# Building an antibody interface around an arginine

One arginine, on a helix near the end of the target, lay where the antibody's two variable domains met, touched by both. The target was a Streptomyces response regulator transcription factor, possibly just one domain of it. Nothing here was measured: every structure and outcome was computed.

Target sequence: MSHREIEVVRLLAEGRSNRAIAEALYLSEATVKTHLVRVHRKLRVDNRAAAVSAAVRRGLLELT

Starting antibody Fv: VH: QVQLVQSGAEVKKPGSSVKVSCKASGGSFSKYAYSWVRQAPGQGLEYLGWIIPIFDTTKYNEKFKGRVTITADKSTSTAYMELSSLRSEDTAVYYCARQGASRDDPGSGLAYWGQGTMVTVSS VL: DVVMTQSPLSLPVTLGQPASISCRSSQSLEEGDGNYGLYWFQQRPGQSPRRLIYKVSNRDSGVPDRFSGSGSGTDFTLKISRVEAEDVGVYYCMQEIDEPGTFGQGTKLEIK

Computed backbone of the complex, before any changes:
Amino acid sequence: MSHREIEVVRLLAEGRSNRAIAEALYLSEATVKTHLVRVHRKLRVDNRAAAVSAAVRRGLLELT
Amino acid sequence: QVQLVQSGAEVKKPGSSVKVSCKASGGSFSKYAYSWVRQAPGQGLEYLGWIIPIFDTTKYNEKFKGRVTITADKSTSTAYMELSSLRSEDTAVYYCARQGASRDDPGSGLAYWGQGTMVTVSS
Amino acid sequence: DVVMTQSPLSLPVTLGQPASISCRSSQSLEEGDGNYGLYWFQQRPGQSPRRLIYKVSNRDSGVPDRFSGSGSGTDFTLKISRVEAEDVGVYYCMQEIDEPGTFGQGTKLEIK
Repeated sequence: MSHREIEVVRLLAEGRSNRAIAEALYLSEATVKTHLVRVHRKLRVDNRAAAVSAAVRRGLLELT
Repeated sequence: QVQLVQSGAEVKKPGSSVKVSCKASGGSFSKYAYSWVRQAPGQGLEYLGWIIPIFDTTKYNEKFKGRVTITADKSTSTAYMELSSLRSEDTAVYYCARQGASRDDPGSGLAYWGQGTMVTVSS
Repeated sequence: DVVMTQSPLSLPVTLGQPASISCRSSQSLEEGDGNYGLYWFQQRPGQSPRRLIYKVSNRDSGVPDRFSGSGSGTDFTLKISRVEAEDVGVYYCMQEIDEPGTFGQGTKLEIK
């Protein structure tokens, strides 16, 4: 996953909405959605909770 | 160092349930995935599912959907696997395993294994 | 569902000789950044499985350097450069891209 995709998933893991993620990263909501589509495809998941879980399980995201 | 200690062997009748425990020590508990894998006598390894306790999220092998439940108790650092409606073909050794930490490598796979729990289902 | 196929299923080897175990997946195991969710485990007689290799080619701590993994896409190989008596057991590949994960059938390594 790209650096930007990891940042999106980290904020997703904090429970932030797409809008809150967009604000935090200085992106549009449309751009956040595009990142999430790519993340779902790369992780082979179909929802937000599954994306976070897959990233953690595969060691792509370490929780603090 | 990470250690996983499982509950003792069980003998069960068909139609009953079994709940196997896996107590983790030597590291943080809640933020890692804990997996359950079984092995019938003379057979290969079969993945049942996993849990990430901090999110209380689970993923199950569809073969066992409706019969397997994986839970965790953060206060005791213990993962559980419950298998219901037991059949003789469920006779197996049941293992728990934990993913590796990202410090040890992008913390993945089944890096740490419990000693296994024999579950015998007989009439 | 991702199917993992190992060959051979039985592997008798003479001490000191090389051994090679093949693992093939029904779908690419690429994680989208050049990494692959492919793992190798060893199970000695009467013991729990032990992870040998993570993400195709990385040896776990304490695994001898005579063990090596390679491959990409759908084709992966575990090699033992010189088989020793302690290597007797069953070797499994596993994928974790199609969750929760899938093991190959296992390869039983025996000394002739």

That arginine was Arg57. Antibody residues carry VH or VL, unlabelled residues belong to the target, and numbering is sequential along each chain. Each mutant was compared with the reference, the best design so far.

## VH Gln99Glu and Ser108Asn

With VH Gln99Glu and Ser108Asn, predicted binding was far weaker. The glutamine had hydrogen-bonded to the backbone of Val56 and Arg57, while the serine lay against Arg58. No reliable pose emerged, but glutamate cannot donate a hydrogen bond to a backbone carbonyl, which may have contributed.

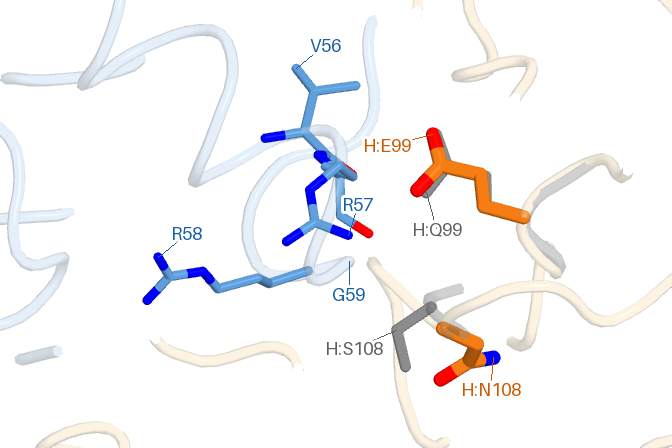
VH Gln99Glu and Ser108Asn on the earlier pose, with old side chains gray, new ones orange, and target Val56 through Gly59 blue. In every panel, a dashed line is a polar contact in that particular model; a bond that most other predictions lack is treated as absent in the text.

## VL Glu30Ser and Glu99Arg

Predicted affinity fell sharply with VL Glu30Ser and Glu99Arg. VL Glu30 had only grazed Arg44, but VL Glu99 had formed a salt bridge with Arg58. The mutant could not be placed confidently; reversing a charge beside arginines plausibly caused repulsion.

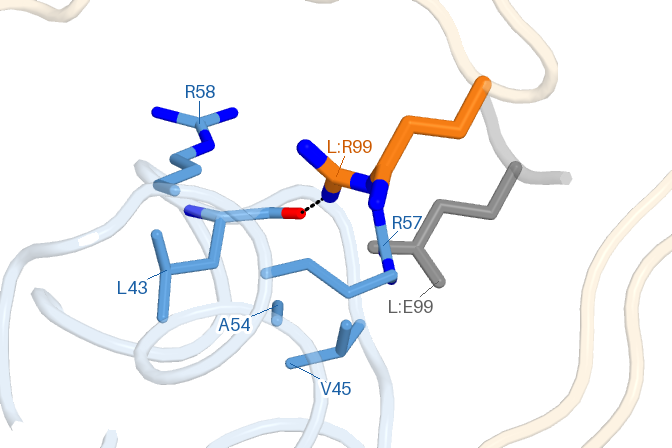
VL Glu99Arg near target Arg57 and Arg58.

## VL Glu30Tyr, Lys55Val and Glu96Pro

These three substitutions left predicted binding about the same. Proline gave up a salt bridge to Arg57, valine lost a hydrogen bond to the Arg58 backbone, and tyrosine found no steady partner. The contacts did not explain this tolerance, and the reference stayed.

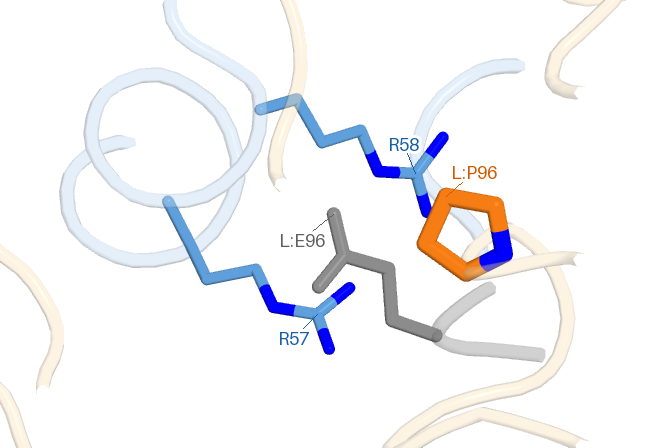
VL Glu96Pro beside target Arg57 and Arg58.

## VH Gly107Ala and VL Asp33Thr

This pair hardly altered predicted affinity and was not kept. Alanine lost the glycine's faint contacts with Arg58 and Gly59, while threonine rested against Met1 instead of hydrogen-bonding to its backbone.

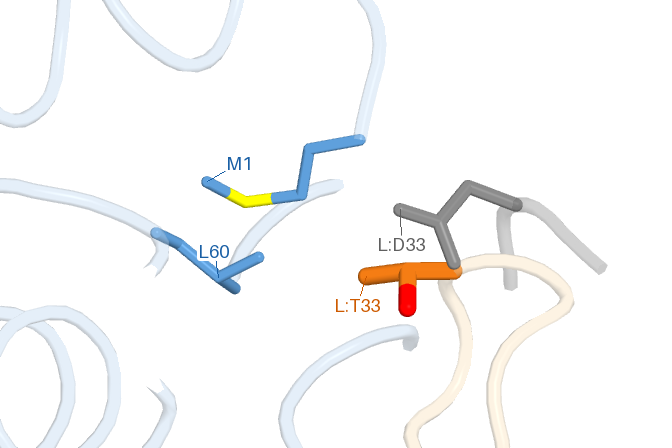
VL Asp33Thr with target Met1 and Leu60.

## VH Phe55Leu and Ala101Phe, VL Gly37Tyr

Together, these were predicted to boost binding, and the mutant became the reference. Two small residues without steady contacts became aromatic: VH Phe101 lay against Val56, Gly59, Leu61 and Glu62, and VL Tyr37 against Arg58. VH Leu55 retained Val52 and Leu63 and added Ser53.

Elsewhere, VH Lys31 gained a salt bridge to Glu62, VL Glu31 replaced VL Glu99 as the partner of Arg58, and VL Asp33 lost its bond to Met1. Greater surface burial probably helped, though no substitution was tested alone.

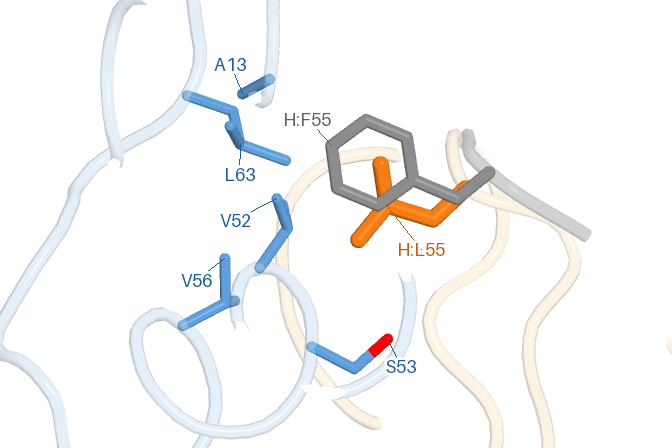
VH Phe55Leu among target Val52, Ser53 and Leu63.

## VH Trp50Gln, Ile52Tyr and Phe101Tyr

This trio was predicted to impair binding severely. The tryptophan had rested on Arg57, the isoleucine on Ser53 and Val56, and the phenylalanine on Val56 and the following loop. With no dependable pose, lost packing and crowding by tyrosine remained only possible explanations.

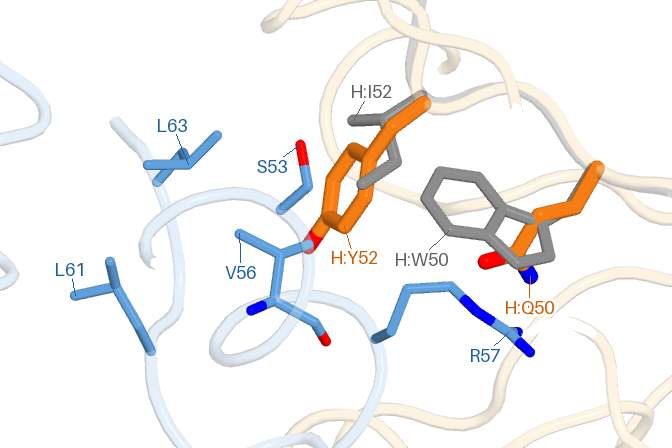
VH Ile52Tyr and Trp50Gln on the earlier pose, near target Ser53, Val56 and Arg57.

## VH Ile54Leu, Leu55Thr and Ser108Asn, VL Glu96Ser

Predicted binding was much weaker with these four, and the pose shifted. VH Leu54 settled against Leu63, but VH Thr55 lost the nonpolar contacts with Val52 and Leu63. VH Asn108 merely brushed Arg58, and VL Ser96 surrendered the Arg57 salt bridge. Several losses probably added up.

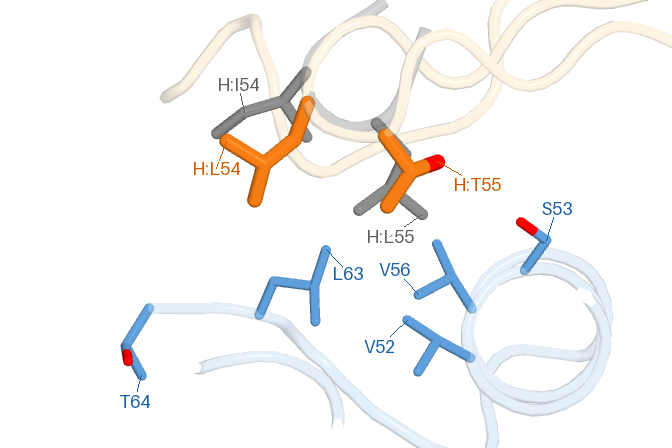
VH Leu55Thr and Ile54Leu with target Val52, Ser53 and Leu63.

## VH Tyr32Phe and Ala33Tyr

VH Tyr32Phe and Ala33Tyr were predicted to diminish binding greatly. The original residues had only skimmed Glu62 and Arg57, respectively. The mutant had no trustworthy pose; perhaps a tyrosine ring could not fit where a methyl group had sat beside Arg57.

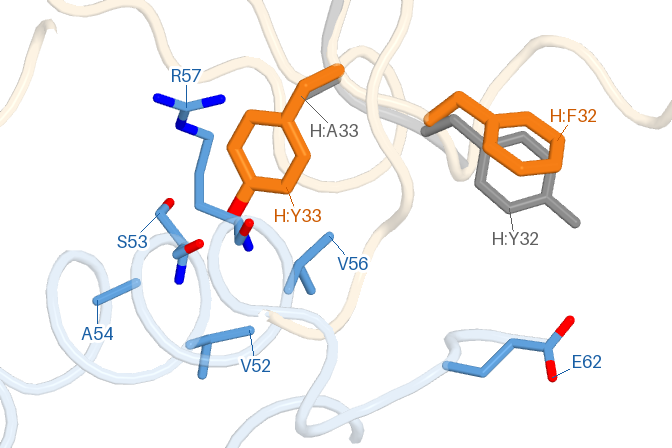
VH Ala33Tyr and Tyr32Phe on the earlier pose, near target Arg57 and Glu62.

## VH Leu55Tyr and Phe101Val, VL Gly32Asp and Glu99Ile

Here predicted affinity fell steeply. The substitutions enlarged the residue facing Val52, removed the ring beside Leu61, put an acid near Lys42, and removed another that had been paired with Arg57. Without a credible pose, their effects could not be separated.

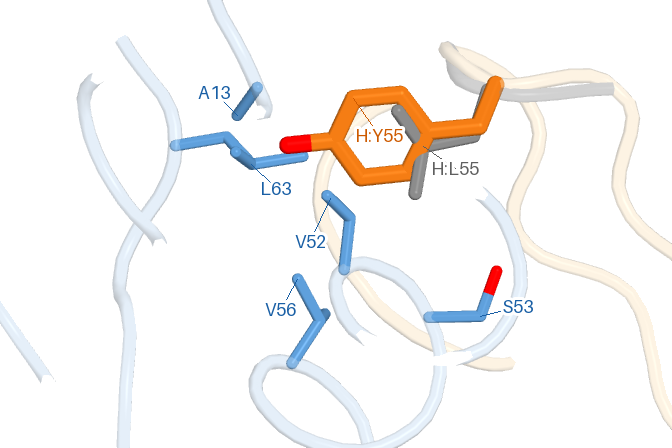
VH Leu55Tyr on the earlier pose, beside target Val52, Ser53 and Leu63.

## VH Tyr32Gly and Ser108Gly, VL Ile97Val

Trimming these three side chains made predicted binding weaker. The serine's packing against Arg58 gave way to glancing contacts, and the other two positions remained peripheral. Leu63 exchanged VH Lys31 for VH Ile54 as a neighbour. Two glycines may also have loosened the loops.

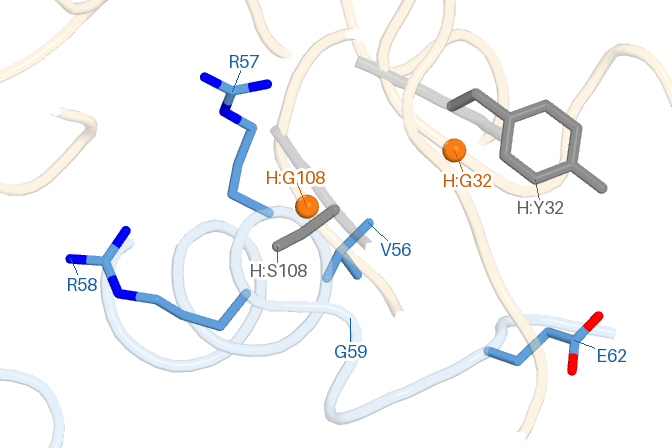
VH Ser108Gly and Tyr32Gly with target Val56, Arg58 and Glu62.

## VH Ile52Leu and VL Glu96Asp

Predicted affinity rose with VH Ile52Leu and VL Glu96Asp, and both were carried forward. Leucine still covered Ser53 and Val56, and the shorter acid still paired with Arg57. VH Ala33 closed in on Arg57, and VH Trp50 added Ser53 and Ala54. A snugger fit on the helix may have outweighed losing the VH Lys31 contacts and the VL Pro100 backbone bond to Arg57.

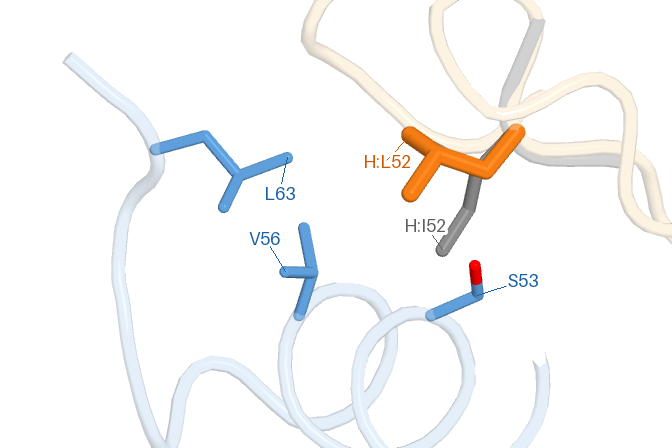
VH Ile52Leu near target Ser53 and Val56, with the old binder overlaid on the new pose.

## VH Ala33Glu, Trp50Leu and Leu52Asn

For this mutant, predicted binding was far weaker. The original side chains had together covered Ser53, Ala54, Val56 and Arg57. No convincing pose remained, suggesting that polar replacements and a smaller hydrophobe suited this helix face poorly, even with an acid offered near Arg57.

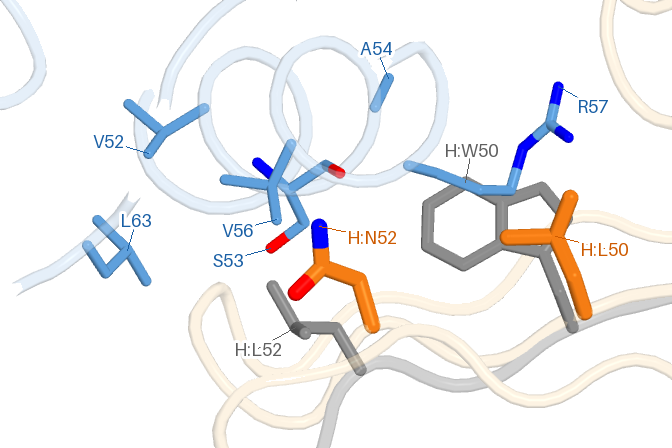
VH Leu52Asn and Trp50Leu on the earlier pose, against target Ser53, Val56 and Arg57.

## VH Leu52Ile and Ser108Ala, VL Glu31Asp and Glu99Asp

These four were predicted to improve binding and entered the reference. The restored isoleucine kept Ser53 and Val56. Alanine stayed against Arg58 without the serine's hydrogen bond to the Arg57 backbone, and VL Asp99 kept the Arg57 salt bridge but lost a backbone bond to Arg44. VL Asp31 withdrew from Met1, Leu60 and Arg58, just grazing Lys42.

Meanwhile, VH Lys31 regained Glu62 and Leu63, and VL Gln27 hydrogen-bonded to Arg44, while VH Trp50 and VH Thr57 lost some packing. This mixed exchange did not clearly explain the gain.

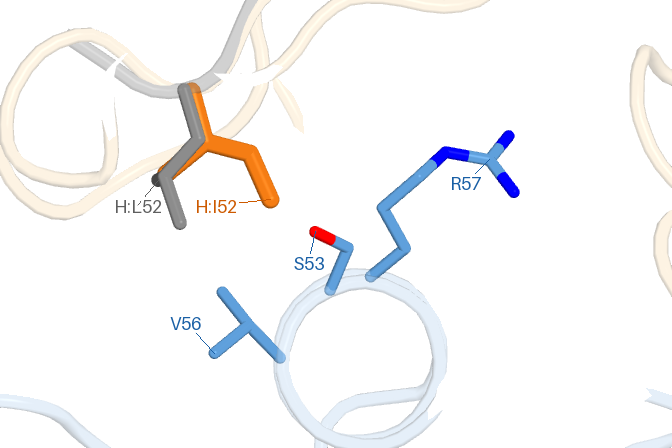
VH Leu52Ile near target Ser53, Val56 and Arg57, with the old binder overlaid on the new pose.

## VH Gln99Arg and Asp105Thr, VL Glu30Asp and Gly101Leu

Predicted affinity fell a long way with this set. VH Arg99 bonded to the backbone of Arg57 rather than Val56, VL Leu101 edged up to Arg57, and VH Tyr47 lost its hydrogen bond there. The other two substitutions left their contacts unchanged. Extra bulk and positive charge around Arg57 were plausible causes.

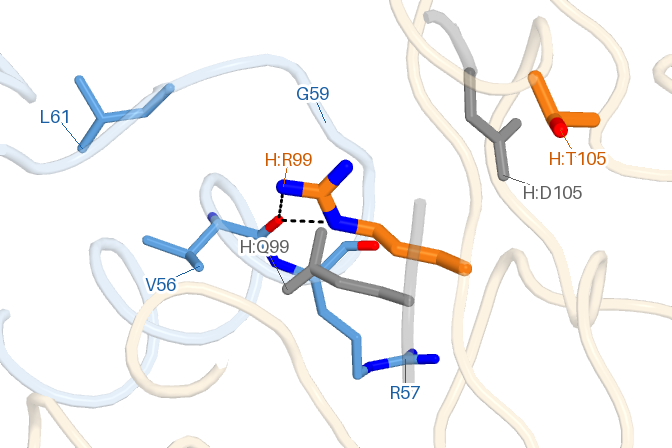
VH Gln99Arg and Asp105Thr with target Val56 and Arg57.

## VH Tyr32Phe and Ile52Leu, VL Ile97Arg

This combination was predicted to diminish binding. VH Phe32 lost a faint contact with Glu62, and VH Leu52 kept the same partners. VL Arg97 preserved the isoleucine's contacts and added a hydrogen bond to the Lys42 backbone, but its charge sat close to Arg44 and Arg58, a likely penalty.

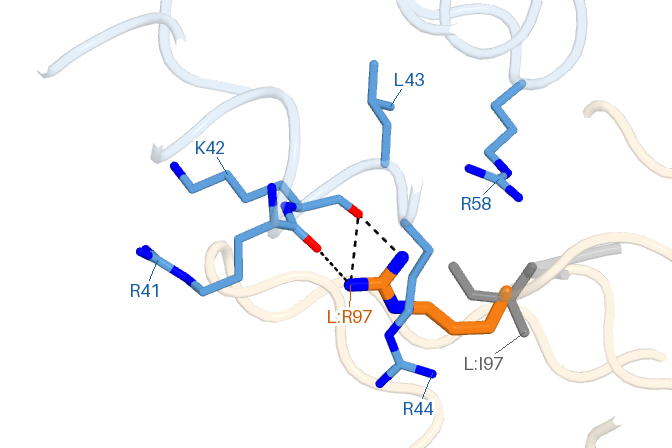
VL Ile97Arg among target Lys42, Arg44 and Arg58.

## What the predictions favored

The best design combined VH Phe55Leu, Ala101Phe and Ser108Ala with VL Glu31Asp, Gly37Tyr, Glu96Asp and Glu99Asp. Its interface was confidently modelled, and predicted binding was far stronger than at the start.

Final sequence: VH: QVQLVQSGAEVKKPGSSVKVSCKASGGSFSKYAYSWVRQAPGQGLEYLGWIIPILDTTKYNEKFKGRVTITADKSTSTAYMELSSLRSEDTAVYYCARQGFSRDDPGAGLAYWGQGTMVTVSS VL: DVVMTQSPLSLPVTLGQPASISCRSSQSLEDGDGNYYLYWFQQRPGQSPRRLIYKVSNRDSGVPDRFSGSGSGTDFTLKISRVEAEDVGVYYCMQDIDDPGTFGQGTKLEIK

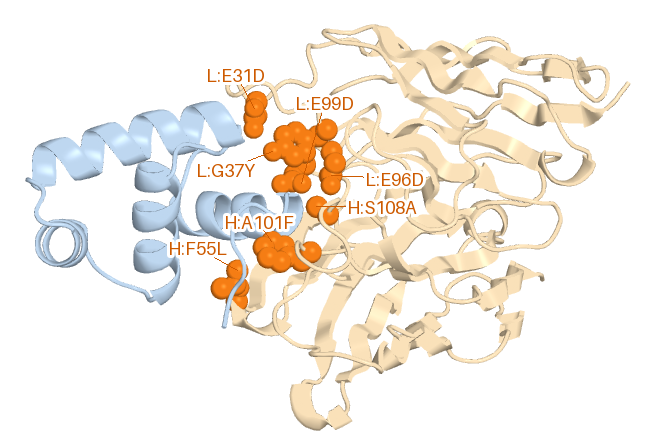
The final complex, with the target pale blue, the binder pale orange, and side chains differing from the start as orange spheres.

The predictions favored enclosing Arg57 with tryptophan at VH 50, alanine at VH 33, a hydrogen-bonding tyrosine at VH 47, and short acids at VL 96 and 99. They favored aliphatic side chains at VH 52 and 55 along the helix, glutamine at VH 99 for its backbone, and phenylalanine at VH 101 against the following loop. Arg58 was best accompanied by tyrosine at VL 37 and a small side chain at VH 108.

Because substitutions came in groups, these preferences remained inferences. The things to avoid were positive charge near Arg44, Arg57 and Arg58, bulk at VH 33, and polar replacements across the nonpolar VH surface.